# Side-chain replacements in a minibinder against a head-tail adaptor protein

The target was a head-tail adaptor protein from Alphaproteobacteria, or possibly one domain of it.

Target sequence: MAVLTMTMMKAGAMRHQITLERMTETVQPSGAVTQIWASYATPRAEVVQQELTDYLSGAGEGTTGTIAFRLWYVPNVSTADRITYNGATYAISGVLEIANGRGLEIRAVTQ

Starting binder sequence: SIEEQVERFIRLFDELYNSGMSFDQAMFLVMQIASDTLLDLLDAHGNDEEFEEEIDEIFQQVINRIFEELEEREEQ

Here is the predicted structure of the unmutated complex.
Amino acid sequence: MAVLTMTMMKAGAMRHQITLERMTETVQPSGAVTQIWASYATPRAEVVQQELTDYLSGAGEGTTGTIAFRLWYVPNVSTADRITYNGATYAISGVLEIANGRGLEIRAVTQ
Amino acid sequence: SIEEQVERFIRLFDELYNSGMSFDQAMFLVMQIASDTLLDLLDAHGNDEEFEEEIDEIFQQVINRIFEELEEREEQ
Repeated sequence: MAVLTMTMMKAGAMRHQITLERMTETVQPSGAVTQIWASYATPRAEVVQQELTDYLSGAGEGTTGTIAFRLWYVPNVSTADRITYNGATYAISGVLEIANGRGLEIRAVTQ
Repeated sequence: SIEEQVERFIRLFDELYNSGMSFDQAMFLVMQIASDTLLDLLDAHGNDEEFEEEIDEIFQQVINRIFEELEEREEQ
């Protein structure tokens, strides 16, 4: 049973470095709110699905693109976090545990 | 060798866990350290496919042994 769970995880394909960030708000003495995004993990990931390619000529002209990452488990990832990858920022739209909890598949959309 | 790298990372996991770190945190840190070390080496070797397969084996053995330890504790 447990021996066959690793077919989804290809560590050597996890070549892309992504940055997982979490936001904190700070209220300054002036009353202004400062939002700070801080990295809490920089895992390697495989890009398993990407619809950000040159085909923005579909029926809807979209700035919206989607991407999916597979990575080894990182605790406490949520849709309130974001990903920075290749100089772009992505809002996390979904987090799925895979390989019996050994990994995650994170789905994200361009911001 | 593959066996030497697996043993080094398992030893690191055991040290972290025995220091009082939670299972999830120790596993996360070990996998991050292994990624920083081994995948940087893969990039430096021009993404050689044979080296990639060795790295994949190391990761599989490390994480599977960590989860075997968890399963053993749950079964008593």

All structures and effects on binding described here were computational predictions, not measurements.

1. The first variant introduced N47D into the starting design, which served as the initial reference. Binder N47, in the loop between helices 2 and 3, had hydrogen-bonded to target R15 and rested against it. The predicted effect was positive, and this variant became the reference. D47 kept no consistent contact with the target, while binder E52 lost its salt bridge to R15 and binder N64 left target M6. These losses did not explain the gain, although an added negative charge near an arginine may have helped at a distance.

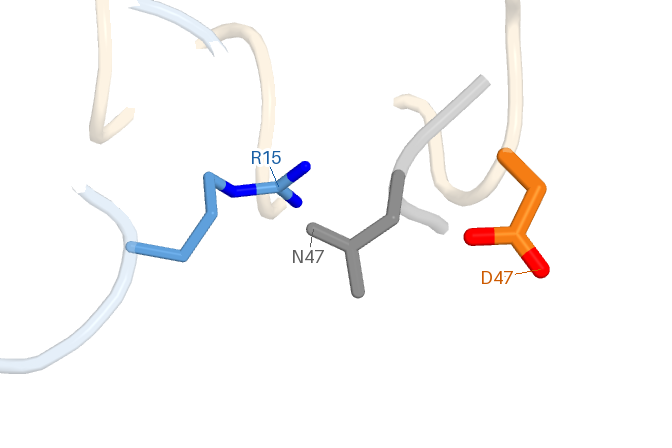
N47D beside target R15, with the old side chain in gray, the new one in orange and the target in blue. Each close-up shows one of several predicted models, with close polar atoms joined by dashes; a bond that most other predictions lack is treated as absent in the text.

2. L39W and E52L were made together. On binder helix 2, L39 had packed against target M14 and R44; on helix 3, E52 had lain against target G12. The pair had a negative predicted effect and was dropped. W39 spread across target G12, M14, R15 and R44, and L52 still met G12, but the binder lost the D40 salt bridge to R44 and the packing of L42 on R15. The large indole may have crowded its neighbors, though neither replacement was tested alone.

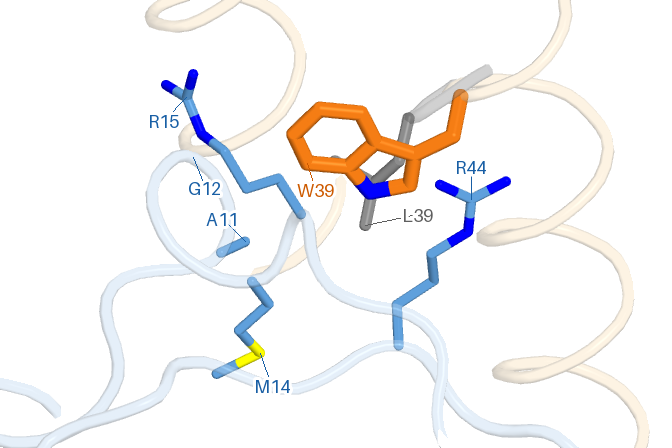
L39W among target A11, G12, M14, R15 and R44.

3. The next variant combined M31A in helix 2 with F67L in helix 3. Binder M31 had rested on target W72, and binder F67 on target G101 and R102. Here the predicted effect was strongly negative, so the reference stayed. The binder could not be placed on the target with confidence, leaving no new contacts to interpret. Both replacements shrank a hydrophobic side chain, which plausibly removed important packing, but their shares in the loss could not be separated.

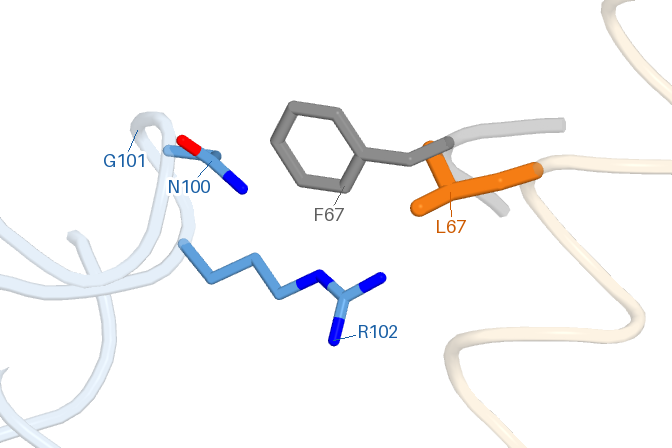
F67L near target N100, G101 and R102.

4. M31I was paired with Q60F. Binder M31 had contacted target W72, while Q60, in helix 3, had touched target M6. The predicted effect was negative, and neither was kept. Both new residues retained those partners. Binder D24 also reached target P75 and binder D56 reached target K10, whereas binder L39 lost target M14. The contacts gave no clear cause. A branched isoleucine might have fitted the tryptophan less well than a flexible methionine, but F60 could equally have been responsible.

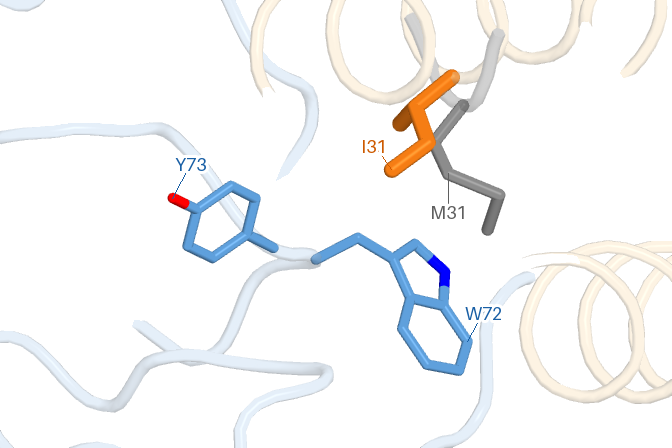
M31I next to target W72 and Y73.

5. D43E lengthened an acidic side chain in binder helix 2. In the reference, D43 had formed salt bridges with target R15 and R44. This replacement was discarded after its predicted effect proved negative. E43 only grazed the arginines, despite carrying the same charge. The extra methylene probably put the carboxylate in a poor position to pair with them, a reminder that a chemically conservative replacement can still change the geometry.

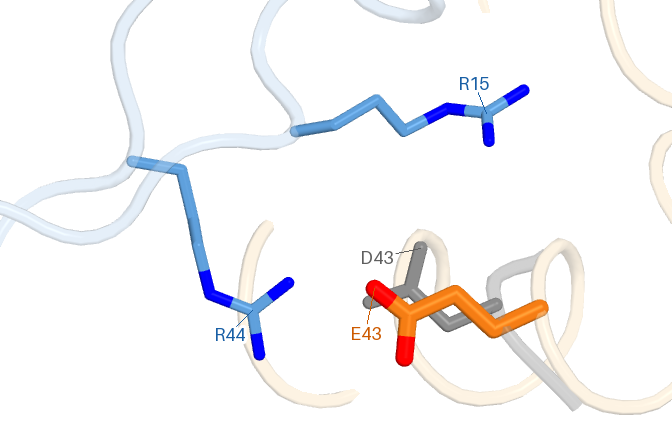
D43E with target R15 and R44.

6. This variant carried F28S and F59M. Binder F28, in helix 2, had covered target A41, V74 and P75, and binder F59, in helix 3, had packed against target A11 and W72. Together they had a positive predicted effect, and both entered the reference. S28 hydrogen-bonded to the backbone of target Y73, while M59 kept the partners of the phenylalanine. Binder Q32 also met target P43, and binder E52 regained its salt bridge to R15. A small hydroxyl side chain may have suited the exposed loop backbone, or methionine may have settled more easily beside W72; the gain belonged to the pair.

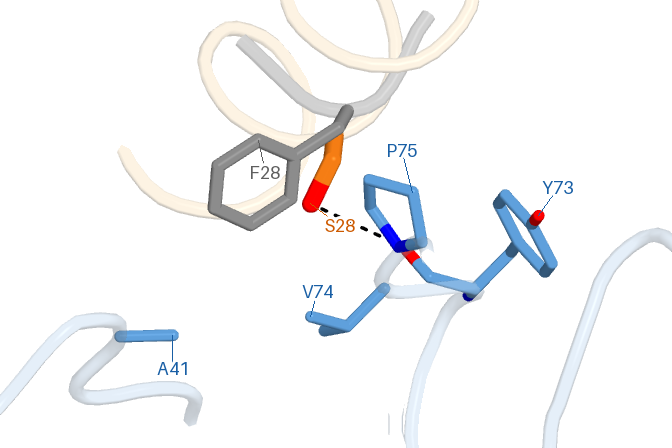
F28S beside target A41, Y73, V74 and P75.

7. M27R replaced a methionine in binder helix 2 that had leaned on target Y73. The predicted effect was positive, and R27 was carried forward in the new reference. The arginine still lay against Y73 and added a hydrogen bond to the backbone of target G101. Elsewhere, binder Q32, S35 and E52 lost their contacts with target P43, R44 and R15, respectively. Arginine probably suited the site because its long side chain could pack against the aromatic ring while its tip reached a neighboring loop.

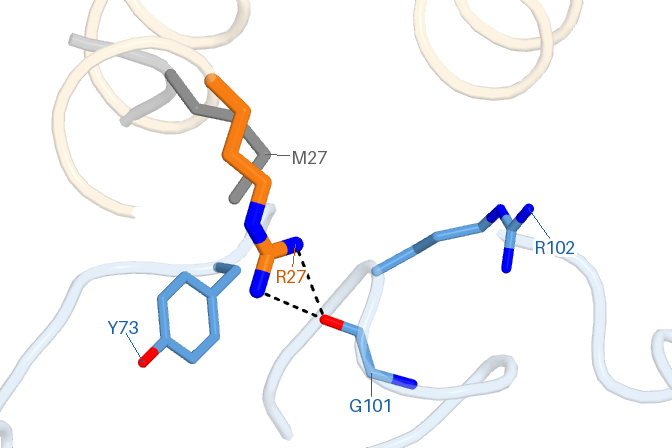
M27R with target Y73, G101 and R102.

8. D43Q put a neutral amide in place of the binder aspartate that bridged target R15 and R44. The predicted effect was negligible, and the reference stood. Q43 made no lasting target contact, but binder E52 again formed a salt bridge with R15, which may have compensated. The D43 bridges therefore appeared dispensable in this setting. The contacts did not fully explain why glutamine was tolerated when glutamate, in an earlier reference, had not been.

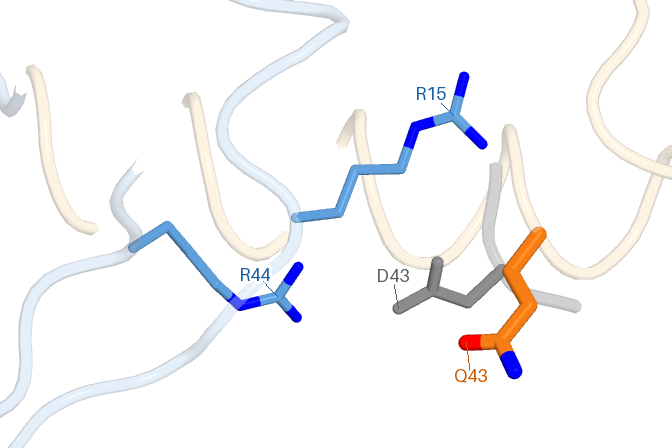
D43Q near target R15 and R44.

9. L39I exchanged one branched hydrophobic residue for another. Binder L39 had by then been nestled against target G12, M14 and R44. With an essentially neutral predicted effect, the replacement was not adopted. I39 touched G12, R15 and R44, and binder Q32 and S35 regained target P43 and R44. Against this, the binder lost the D43 salt bridge to R44 and the N64 hydrogen bond to target R102. The site seemed to accept either shape of a medium-sized aliphatic side chain.

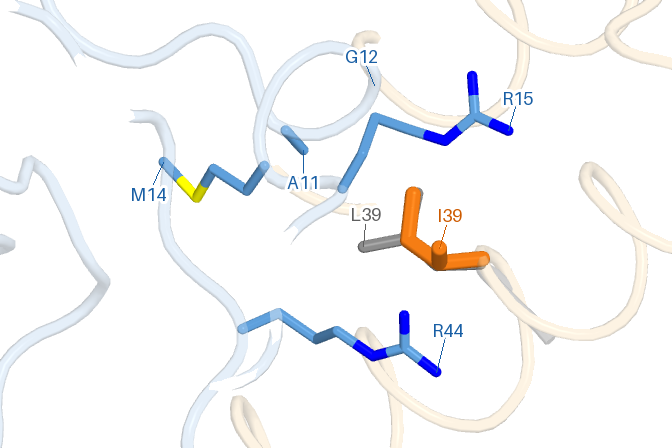
L39I among target A11, G12, M14, R15 and R44.

10. D40I removed a charge from binder helix 2, where D40 had formed a salt bridge with target R44. The predicted effect was again neutral, leaving the reference in place. I40 scarcely reached R44, and binder D43 also lost its bridge to that arginine. Binder L39 shifted from target M14 to R15, while binder Q32 and S35 picked up target P43 and R44. The D40 bridge may have contributed little, as is common for charge pairs exposed to water, or the new packing may have offset its loss.

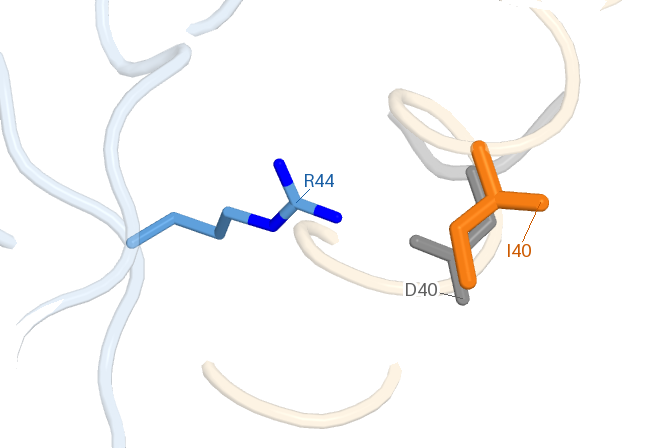
D40I next to target R44.

11. S28N and D43I were introduced together. Binder S28 had hydrogen-bonded to the backbone of target Y73, and binder D43 had paired with target R15 and R44. The combination was set aside, its predicted effect being negative. N28 only brushed Y73 and P75, and I43 hardly met the arginines. Binder I55 gained target G12, but binder D24 and R27 both left Y73, and R27 lost its bond to target G101. Since D43Q had been tolerated, disruption around Y73 seemed the likelier cause, although isoleucine at position 43 could have carried its own cost.

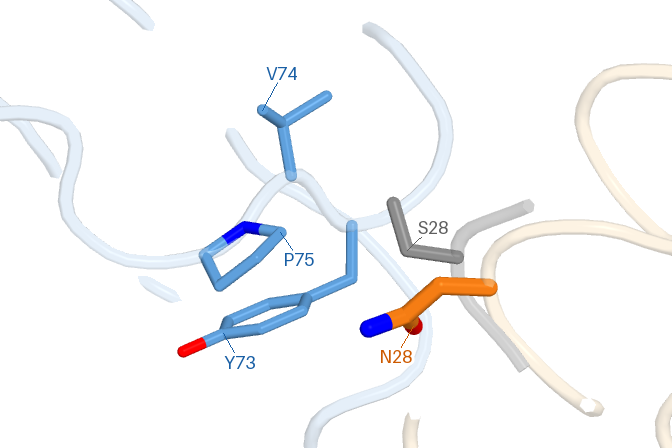
S28N beside target Y73, V74 and P75.

12. E52T shortened and neutralized a residue in binder helix 3 that had lain against target G12. Its predicted effect was negligible, so E52 remained. T52 met the same glycine, and the other contacts were unchanged. The glutamate's salt bridge to target R15 had come and gone across variants and was absent from the reference, suggesting that charge mattered little at this position.

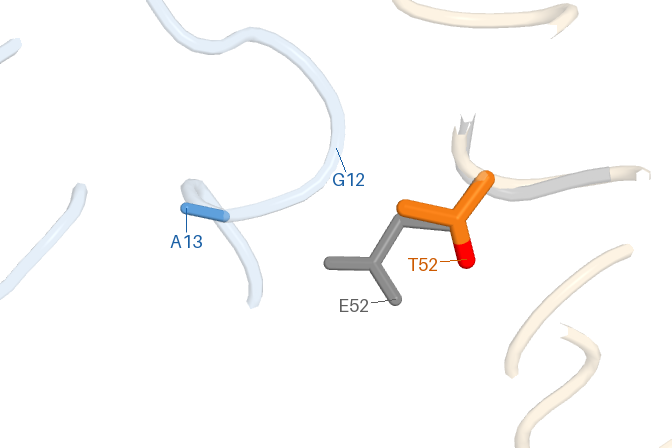
E52T near target G12 and A13.

13. D40E kept the charge but extended the reach of the binder residue that formed a salt bridge with target R44. The predicted effect was neither positive nor negative, and the reference was retained. E40 made only glancing contact with R44. Binder S35 gained packing on that arginine, while binder D43 lost its bridge to it and binder L39 left target M14. Together with D40I, this suggested that position 40 was permissive.

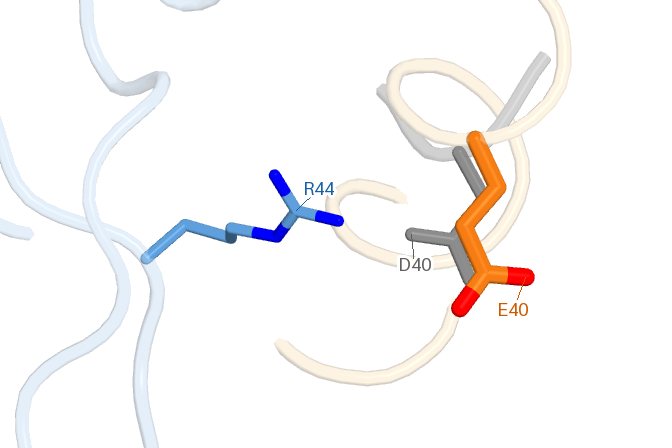
D40E with target R44.

14. Q32D placed an acid in binder helix 2, where Q32 had only skimmed target A41 and V74. No appreciable predicted effect followed, and Q32 stayed. D32 made similarly faint contact, now with target T42 and P43. The position probably lay too far toward the rim of the interface for this difference in length and charge to matter.

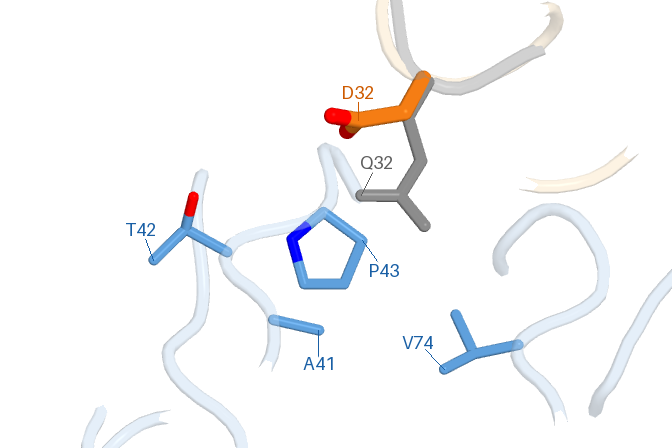
Q32D near target A41, T42, P43 and V74.

15. I63W enlarged a residue in binder helix 3 that had packed against target W72 and R102. The predicted effect was strongly negative, and the variant was rejected. W63 lay against target Y73, G101 and R102 and no longer packed on W72. Binder D24 and R27 lost Y73, and the R27 bond to G101 disappeared. New contacts from binder S28, S35 and D36 to target Y73, W72 and R44, respectively, did not make up for this. The indole was probably too large for the isoleucine's place and intruded on the site that R27 had used.

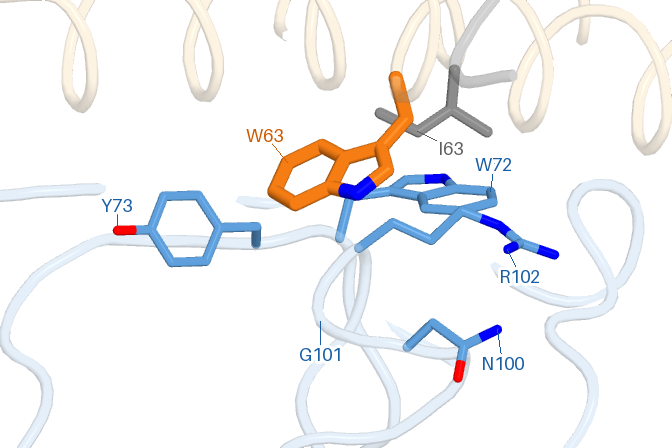
I63W among target W72, Y73, N100, G101 and R102.

16. Q60E added a negative charge to binder helix 3, where Q60 had only lightly touched target M9. The predicted effect was neutral, and the reference did not change. E60 packed against target M6, as did binder I63. Contacts with this methionine near the target's N-terminus had varied among designs, and gaining them here appeared to bring little benefit.

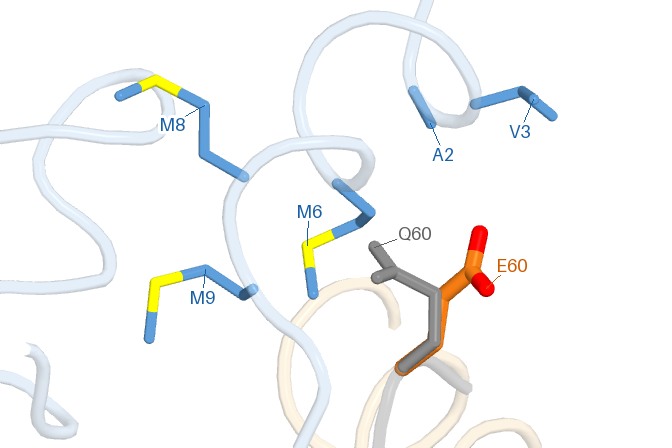
Q60E near target A2, V3, M6, M8 and M9.

The best design overall was variant 7, which carried M27R, F28S, N47D and F59M. Their combined predicted effect relative to the start was strongly positive, and the interface was modelled with confidence.

Final binder sequence: SIEEQVERFIRLFDELYNSGMSFDQARSLVMQIASDTLLDLLDAHGDDEEFEEEIDEIMQQVINRIFEELEEREEQ

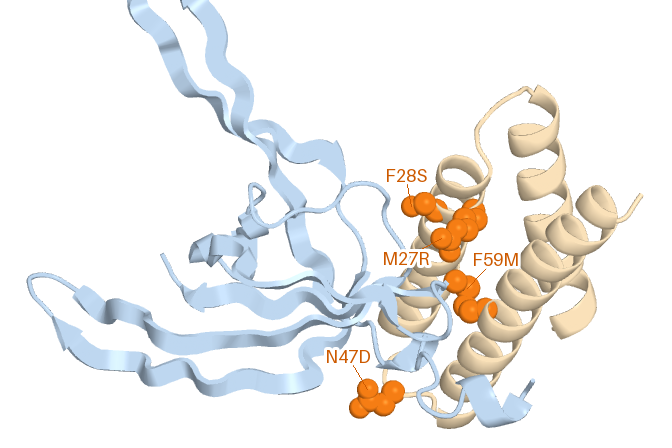
The final complex, with the target in pale blue, the binder in pale orange and the side chains that differ from the start as orange spheres.

The predictions favored a binder that fitted closely around target W72, Y73, G101 and R102. Hydrophobic side chains at binder M31, M59 and I63 surrounded W72, while I63 and F67 packed against R102 and N64 hydrogen-bonded to it. Binder D24 and R27 flanked Y73. Polar groups that reached the target's loop backbone were also favored: arginine at position 27 for G101 and, with less certainty because it arrived with M59, serine at position 28 for Y73.

At the other end, the binder met target A11 and G12 through I55 and the backbone-binding D56, and the region of target R15 and R44 through L39, L42 and the acids D40 and D43. The predictions favored a medium-sized aliphatic residue at position 39, aspartate or glutamine over glutamate at 43, and aspartate over asparagine at 47. Positions 32, 40, 52 and 60 tolerated the single replacements tried, and individual salt bridges were often expendable. The clearest things to avoid were tryptophan at 63 and shrinking M31 and F67 together, with more tentative warnings against tryptophan at 39 and any replacement that pulled R27 away from target Y73 and G101.